Client: A tyrosine sits on a strand at the binding site of my target, a DUF3006 domain-containing protein from Gammaproteobacteria.

The target sequence is: MKFDMSIDDNYASFIDKESGEAVFVESFDNVDFEVRIGTVTDSQEAGIIRAKTSDELNTKLEEVFRKFKGK

The starting nanobody is: QVQLVESGGGLVQAGGSLRLSCAASGSISDAKLLGWYRQAPGKQRELVAVIQSNGKIIYADSVEGRSTISSDNAKNTVYLQLSSLKPEDTAVYYCNAVLRSSSSGRRHAHYWGQGTQVTVSS

Backbone model:
């Protein structure tokens, strides 16, 4: 799954075609990004990411997703 | 509250085609997810096709090459064109959208339609 969220976005969705896994990201201040992971019908909180740049945000999304899958 | 209503389902012979429509009661131009899912009896709801927030389109492997998702923002409608239909495509097809909540204006919510039945006979 490839993450390409902009730091200026308030919401992004990412769907994996093979597994149907979904990552949803929402932010109200564009500093703290709330992450949910699961399926489109059944997702759970996976943490909050703090980021100042799009590159930092997407790197941390990859890390959160990897940790979620390892559980 | 946005409502989604699917239409265009029905009974079709294998090898046939259908175009499903999903009419939204509000604007979909700023949607963060637009998609189609399906559920066969005794199975979980599964991905068919989605338009992600970045505009990238994802198709399930089972329908890739035989389906096209699109939207018409002026009509607040999402479409799914299915071709080369197989009995395995028999399911209830659900429209899904992620849209801003009208009450808060900031938070997003998932909206689902009630579904339209597609039945493919051999």
């Amino acid at each position: 799954m490839k993450f390409d969220m902009s730091i200026d976005d308030n919401y992004a969705s990412f769907i994996d075609k093979e597994s149907g896994e979904a990552v949803f990201v929402e932010s109200f201040d564009n500093v703290d990004f709330e992450v949910r992971i699961g399926t489109v019908t059944d997702s759970q909180e996976a943490g909050i990411i703090r980021a100042k740049t799009s590159d930092e945000l997407n790197t941390k999304l990859e890390e959160v997703f990897r940790k979620f899958k390892g559980k | 509250q946005v409502q989604l209503v699917e239409s265009g389902g029905g009974l079709v012979q294998a090898g046939g085609s259908l175009r499903l429509s999903c009419a939204a009661s509000g604007s979909i131009s700023d949607a963060k997810l637009l998609g189609w899912y399906r559920q066969a009896p005794g199975k979980q709801r599964e991905l068919v096709a989605v338009i992600q927030s970045n505009g990238k389109i994802i198709y399930a492997d089972s329908v890739e090459g035989r389906s096209t998702i699109s939207s018409d923002n002026a009509k607040n409608t999402v479409y799914l064109q299915l071709s080369s239909l197989k009995p395995e495509d028999t399911a209830v097809y659900y429209c899904n959208a992620v849209l801003r909540s009208s009450s808060s204006g900031r938070r997003h919510a998932h909206y689902w339609g009630q579904g339209t039945q597609v039945t493919v006979s051999s």

How does the binder meet that tyrosine and its surroundings?

Consultant: Every structure and outcome here is computed, with nothing measured. Numbering sequentially along each chain, that is target Tyr11, touched by Lys32 in the binder's CDR1 loop and by Val98 and His108 in CDR3. CDR3 also reaches target Phe24, Glu26 and Phe28, while CDR2 lies along target Ser13 and Ile15. The framework meets target Lys17 and Val40. This design is our reference until a candidate beats it.

Client: What happens to affinity with alanine in place of the binder's Ile58 and tryptophan in place of Tyr59?

Consultant: Predicted affinity falls. In CDR2, Ile58 rests against target Lys17 and Tyr59 grazes it. The candidate cannot be placed reliably on the target, so its contacts are unknown and neither substitution can be singled out.

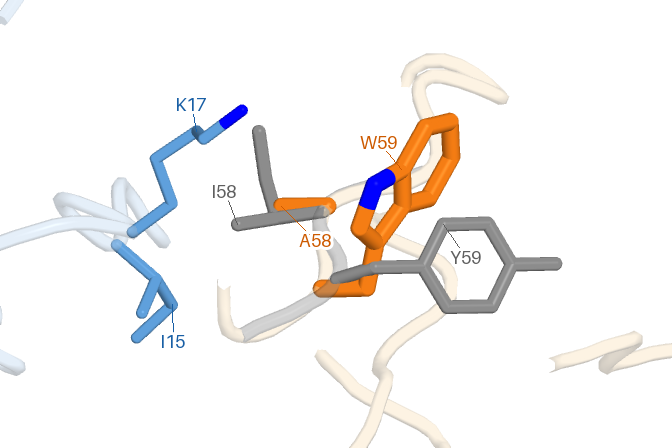
Alanine at 58 and tryptophan at 59, overlaid on the earlier pose near target Ile15 and Lys17, with old side chains gray, new ones orange and target residues blue. Throughout, dashed lines are the polar contacts of just the one model drawn; the discussion ignores those that don't recur across predictions.

Client: Does phenylalanine in place of His108 reduce binding?

Consultant: No, it increases predicted binding, and this becomes the reference. Histidine's side-chain hydrogen bond to target Glu26 goes, but the backbone bond to it and the packing against target Tyr11 remain. A less polar ring probably suits the tyrosine well enough to outweigh that loss.

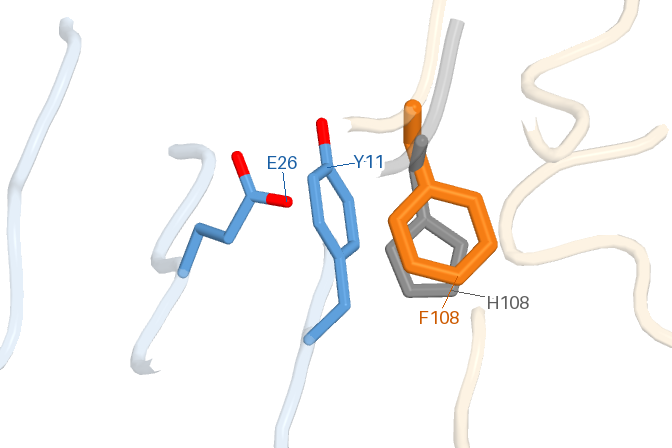
Phenylalanine in place of His108, with target Tyr11 and Glu26.

Client: Would you expect leucine in place of Ile58 to help the binder engage?

Consultant: No, it should hinder engagement. Leucine gives up target Lys17 and only brushes Ile15, while binder Leu33, Val50 and Gln52 each lose a contact along that stretch. The two side chains are equal in size, so the position of the branch seems to matter.

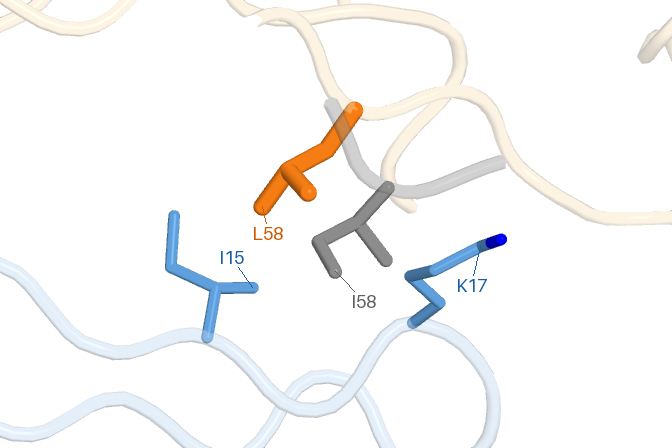
Leucine in place of Ile58, with target Ile15 and Lys17.

Client: Is the candidate with glutamate in place of Leu33 worse at binding than the reference?

Consultant: No, they are predicted to be comparable, so the reference stays. This CDR1 position trades packing against target Ser13, Ile15 and Phe24 for contact with Tyr11 and a hydrogen bond to Ser13. Elsewhere, binder Leu47 and Val50 leave target Ile15, while binder Arg45 reaches target Thr41. Gains and losses appear to cancel.

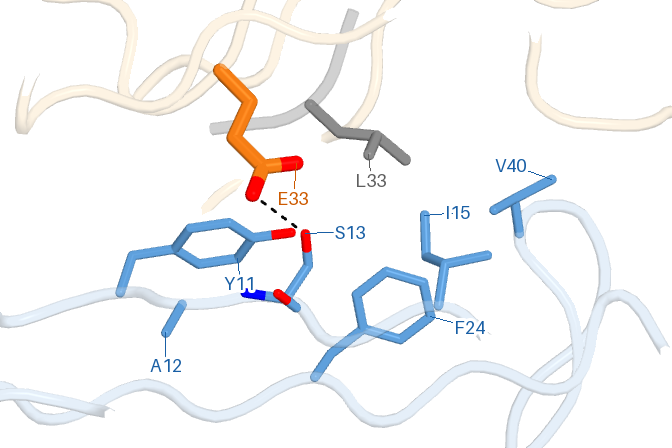
Glutamate in place of Leu33, with target Tyr11, Ser13, Ile15 and Phe24.

Client: What happens to affinity with tyrosine in place of Ile58 and leucine in place of His110?

Consultant: Predicted affinity falls steeply. The original residues lie against target Lys17 and Phe24, respectively. No dependable arrangement emerges for the new complex, so contacts cannot explain the drop.

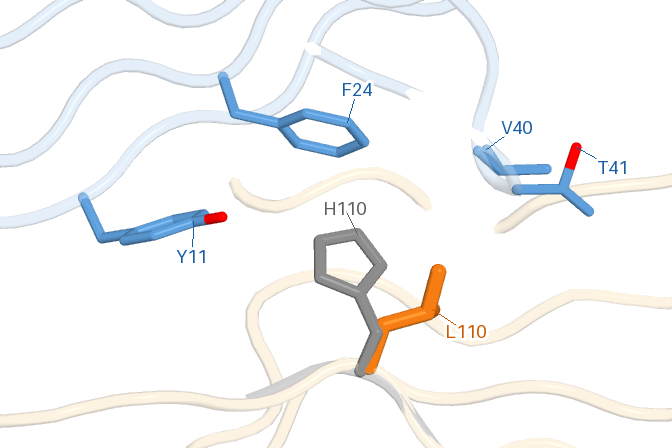
Leucine in place of His110, overlaid on the earlier pose near target Tyr11, Phe24, Val40 and Thr41.

Client: Does glutamate in place of Leu33 reduce binding when paired with threonine in place of Tyr59?

Consultant: No, modelled binding increases, and both enter the reference. Glu33 again touches target Tyr11 and bonds to Ser13. Thr59, like the tyrosine, only skims target Lys17, but binder Gln52 now hydrogen bonds to both the backbone and side chain of target Ser13. Since Glu33 alone is neutral, threonine makes the difference in this pairing, perhaps by letting CDR2 settle differently.

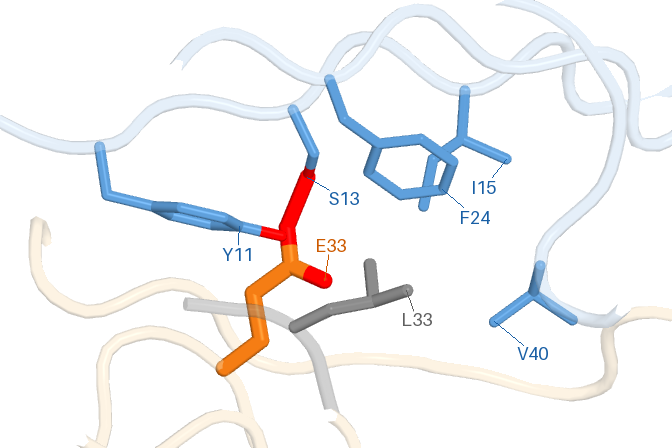
Glutamate in place of Leu33, shown among target Tyr11, Ser13, Ile15, Phe24 and Val40.

Client: Would you expect asparagine in place of Gln52, with alanine in place of Phe108, to help?

Consultant: No, they should hinder engagement severely. Asparagine, one carbon shorter than glutamine, loses the bonds to target Ser13. Alanine keeps the backbone bond to target Glu26 and still touches Tyr11, but lacks the ring's packing against Asn10 and Glu26. Either substitution could be responsible.

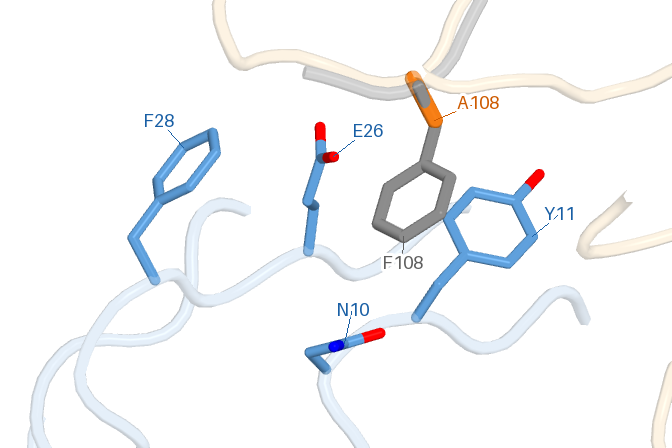
Alanine in place of Phe108, with target Asn10, Tyr11, Glu26 and Phe28.

Client: Is serine in place of Gln52, on its own, worse than the reference?

Consultant: Yes, it is predicted to be worse. Serine makes no lasting contact, probably being too short to reach target Ser13. Binder Glu64 also loses its salt bridge to target Lys17, which suggests the effect spreads to the framework.

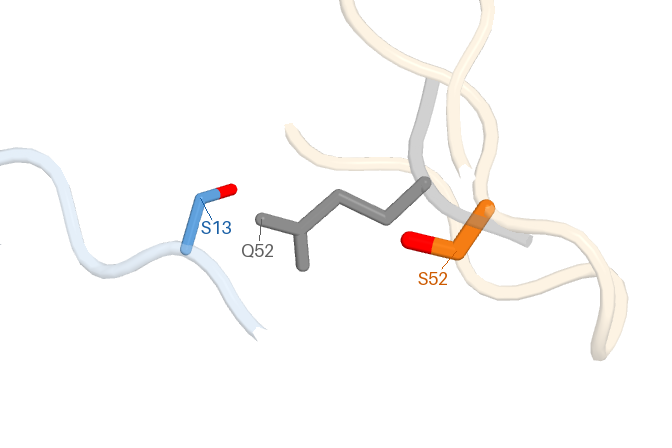
Serine in place of Gln52, with target Ser13.

Client: What happens to affinity with isoleucine in place of Gly105 and histidine in place of Arg107?

Consultant: Computed affinity rises, and both CDR3 substitutions join the reference. Where glycine has no stable contact, isoleucine lays a hydrophobic side chain against target Phe28. Histidine gives up arginine's contact with that ring and its salt bridge to target Glu34, but hydrogen bonds to target Glu26. Both new contacts look useful, though the credit cannot be divided.

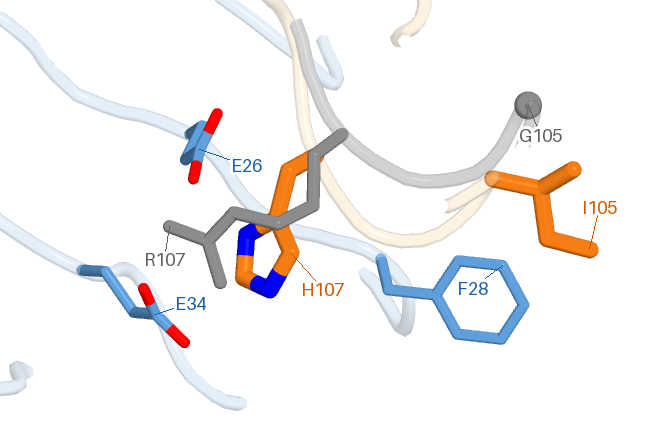
Isoleucine at 105 and histidine at 107, with target Glu26, Phe28 and Glu34.

Client: Does glycine in place of Arg100, with arginine back in place of His107, reduce binding?

Consultant: Yes, it reduces predicted binding. Glycine loses Arg100's faint contact with target Asn10 and Phe28. Arg107 forfeits the bond to target Glu26 and sits against target Arg36, where like charges may repel. Binder Ile105 also slips off target Phe28.

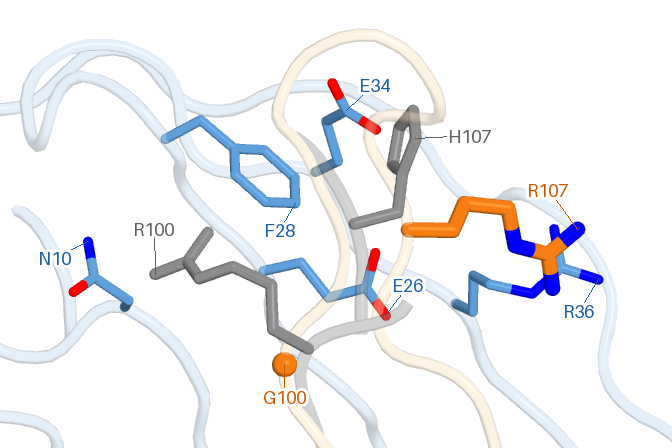
Glycine at 100 and arginine at 107, with target Asn10, Glu26, Phe28 and Arg36.

Client: Would you expect glycine in place of Arg100 to help alongside proline in place of Ser102?

Consultant: No, engagement should suffer greatly. Neither new residue holds on to the target, and nor does Ser102, yet binder Phe108 loses its backbone bond to target Glu26. Glycine loosens a backbone and proline restricts it, so an altered CDR3 shape is plausible.

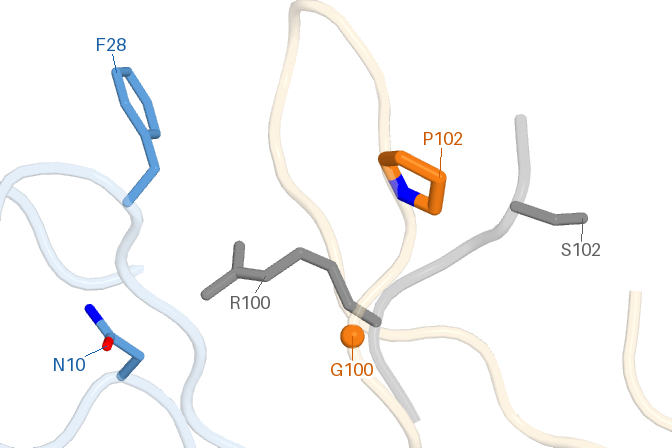
Glycine at 100 and proline at 102, with target Asn10 and Phe28.

Client: Is the candidate with tryptophan in place of Gln52 and proline in place of Ser102 worse than the reference?

Consultant: Yes, far worse in the prediction. Tryptophan merely grazes target Ser13, where glutamine forms hydrogen bonds, and position 102 still makes no sustained contact. This pair alone cannot show which substitution does the harm.

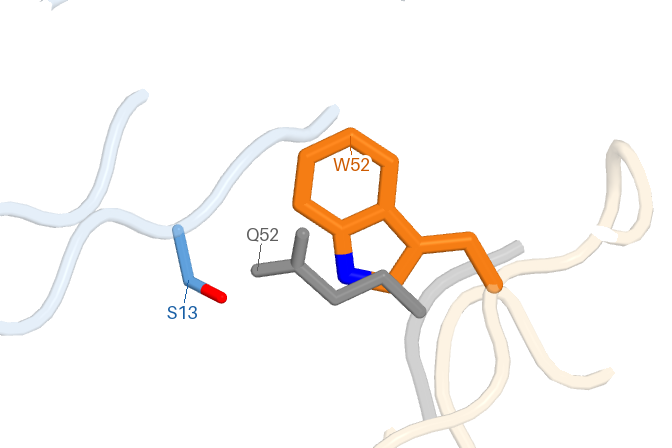
Tryptophan in place of Gln52, with target Ser13.

Client: What happens to affinity with tyrosine in place of Glu33 and serine in place of Val98?

Consultant: Expected affinity falls sharply. Both original residues touch target Tyr11, and Glu33 bonds to target Ser13. Enlarging one while making the other small and polar may spoil that fit, but the candidate's placement is too uncertain to tell.

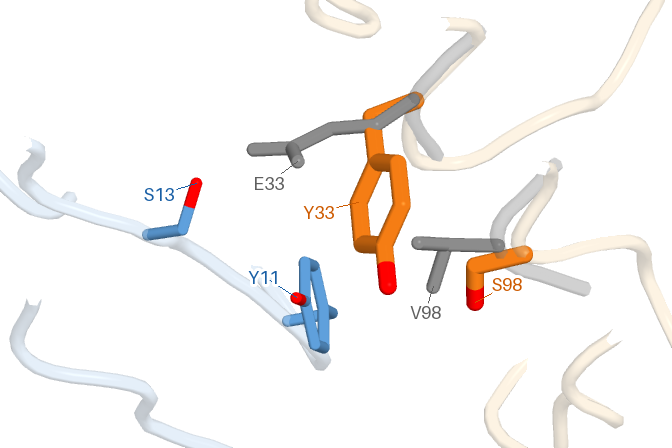
Tyrosine at 33 and serine at 98, overlaid on the earlier pose near target Tyr11 and Ser13.

Client: Does tryptophan in place of Gln52 reduce binding by itself?

Consultant: Yes, it greatly reduces modelled binding, even without the proline. The hydrogen bonds to target Ser13 vanish again, as does binder Asp61's backbone bond to target Lys17. With shorter and bulkier replacements both losing those bonds, glutamine seems to offer a suitable combination of reach and polarity.

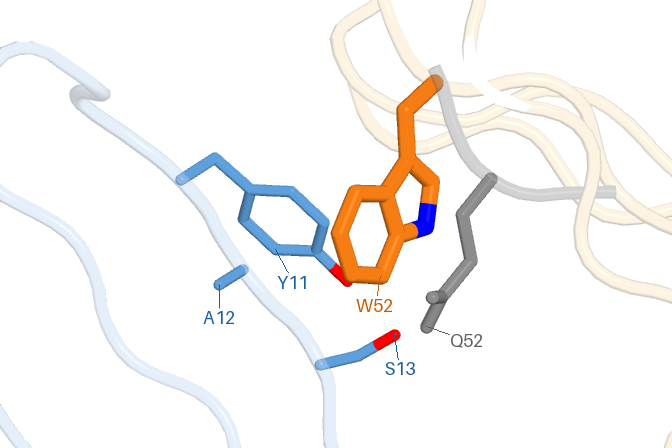
Tryptophan in place of Gln52, with target Tyr11, Ala12 and Ser13.

Client: Would you expect glutamate in place of Arg100 and tyrosine in place of Phe108 to help?

Consultant: No, they should be a major hindrance. Tyrosine keeps phenylalanine's contacts and adds packing against target Glu26, but Glu100 finds no steady partner and binder Ile105 leaves target Phe28. The reversed charge or the added hydroxyl might unsettle the loop; the contacts do not say which.

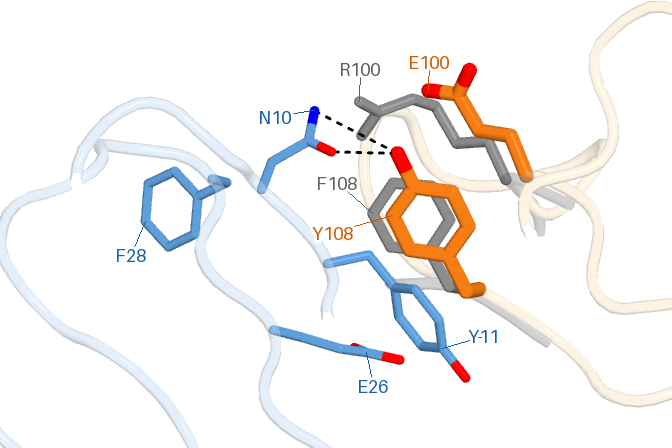
Glutamate at 100 and tyrosine at 108, with target Asn10, Tyr11, Glu26 and Phe28.

Client: Is asparagine in place of Phe108 worse than the reference?

Consultant: Yes, predicted binding is much worse. The backbone bond to target Glu26 survives, but packing against target Asn10 and Tyr11 disappears. Binder Glu33, Ile105 and His107 also lose their respective contacts with target Tyr11, Phe28 and Glu26. The ring appears to brace the surrounding interface.

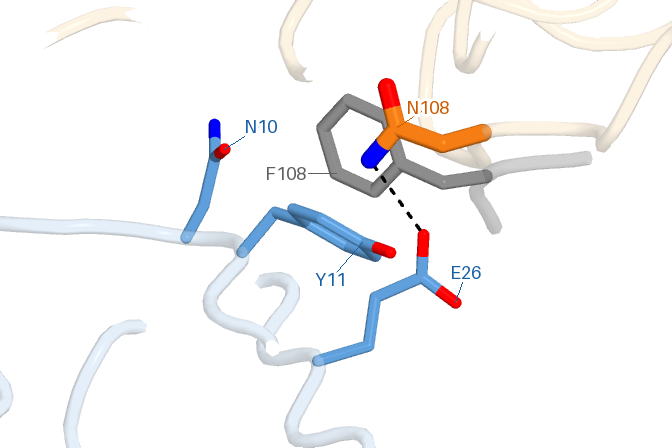
Asparagine in place of Phe108, with target Asn10, Tyr11 and Glu26.

Client: What happens to affinity with asparagine in place of Lys32 and lysine in place of Arg100?

Consultant: Computed affinity falls a long way. Asn32 still touches target Tyr11, while Lys100 keeps arginine's charge but loses its light contacts. Binder His107 and Phe108 both lose their hydrogen bonds to target Glu26, so the damage may be largely indirect.

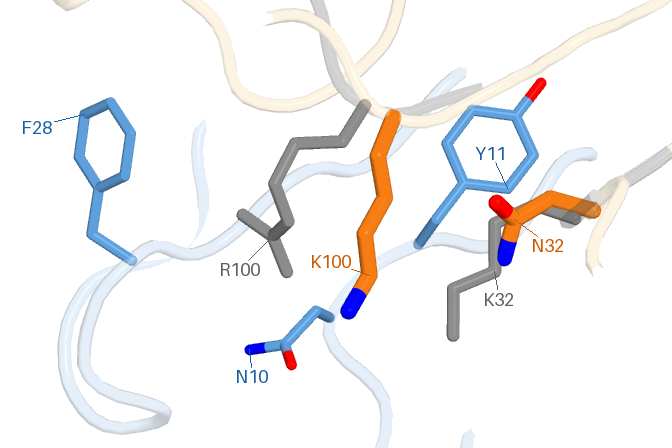
Asparagine at 32 and lysine at 100, with target Asn10, Tyr11 and Phe28.

Client: Does valine in place of Lys32 reduce binding?

Consultant: Yes, it is predicted to. Valine also rests against target Tyr11, so the local contact does not explain the result. However, CDR3 loses the same bonds to target Glu26, along with Ile105's contact with target Phe28. Lysine may help keep that neighboring loop seated.

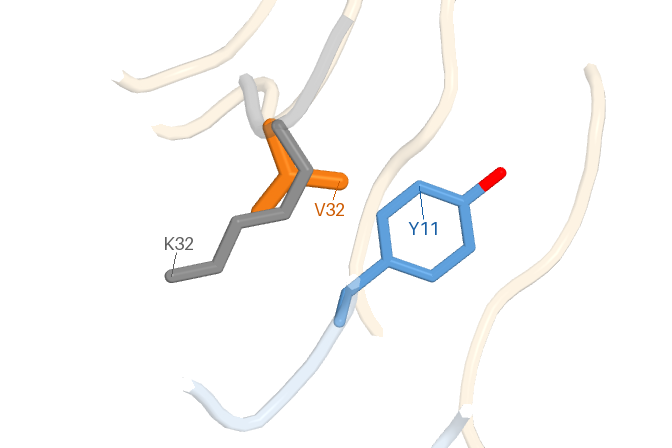
Valine in place of Lys32, with target Tyr11.

Client: Would you expect glutamine in place of Lys32 and phenylalanine in place of Val98 to help?

Consultant: No, they should strongly hinder engagement. Both original residues lie against target Tyr11, and a ring at 98 might crowd it. Without a trustworthy structure for the candidate, that remains a guess.

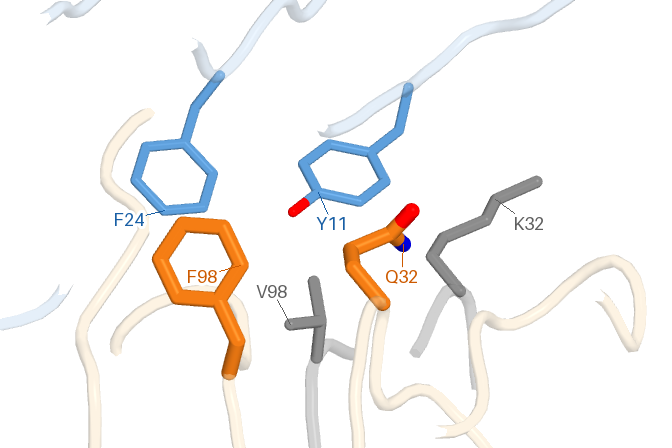
Glutamine at 32 and phenylalanine at 98, overlaid on the earlier pose near target Tyr11 and Phe24.

Client: Which design comes out best overall?

Consultant: The reference carrying Glu33, Thr59, Ile105, His107 and Phe108. It is predicted to bind far better than the starting nanobody, with a confidently modelled interface.

Its sequence is: QVQLVESGGGLVQAGGSLRLSCAASGSISDAKELGWYRQAPGKQRELVAVIQSNGKIITADSVEGRSTISSDNAKNTVYLQLSSLKPEDTAVYYCNAVLRSSSSIRHFAHYWGQGTQVTVSS

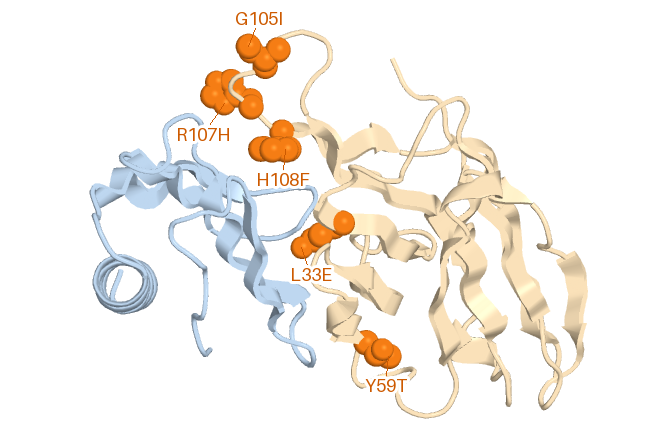
The final complex, with the target pale blue, the binder pale orange and side chains that differ from the start as orange spheres.

Client: So what does this target want from a binder?

Consultant: The predictions favor surrounding target Tyr11 with a nonpolar ring at binder position 108, together with Lys32, Glu33 and Val98. At target Ser13 they favor hydrogen-bonding side chains with enough reach, namely Gln52 and Glu33. In CDR3, hydrophobic Ile105 against target Phe28 and polar His107 at target Glu26 are favored as a pair, alongside the backbone bond from position 108. In the framework, Asp61 and Glu64 hold target Lys17, while Tyr37 and Trp112 cover target Val40.

The predictions also favor keeping Ile58, and threonine at 59 when Glu33 is present. They argue against shortening or enlarging Gln52, removing the ring at 108, or replacing Lys32. Substitutions at Arg100 and proline at 102 deserve caution too, though each appears only in pairs: residues that hardly meet the target may still shape the loop that does.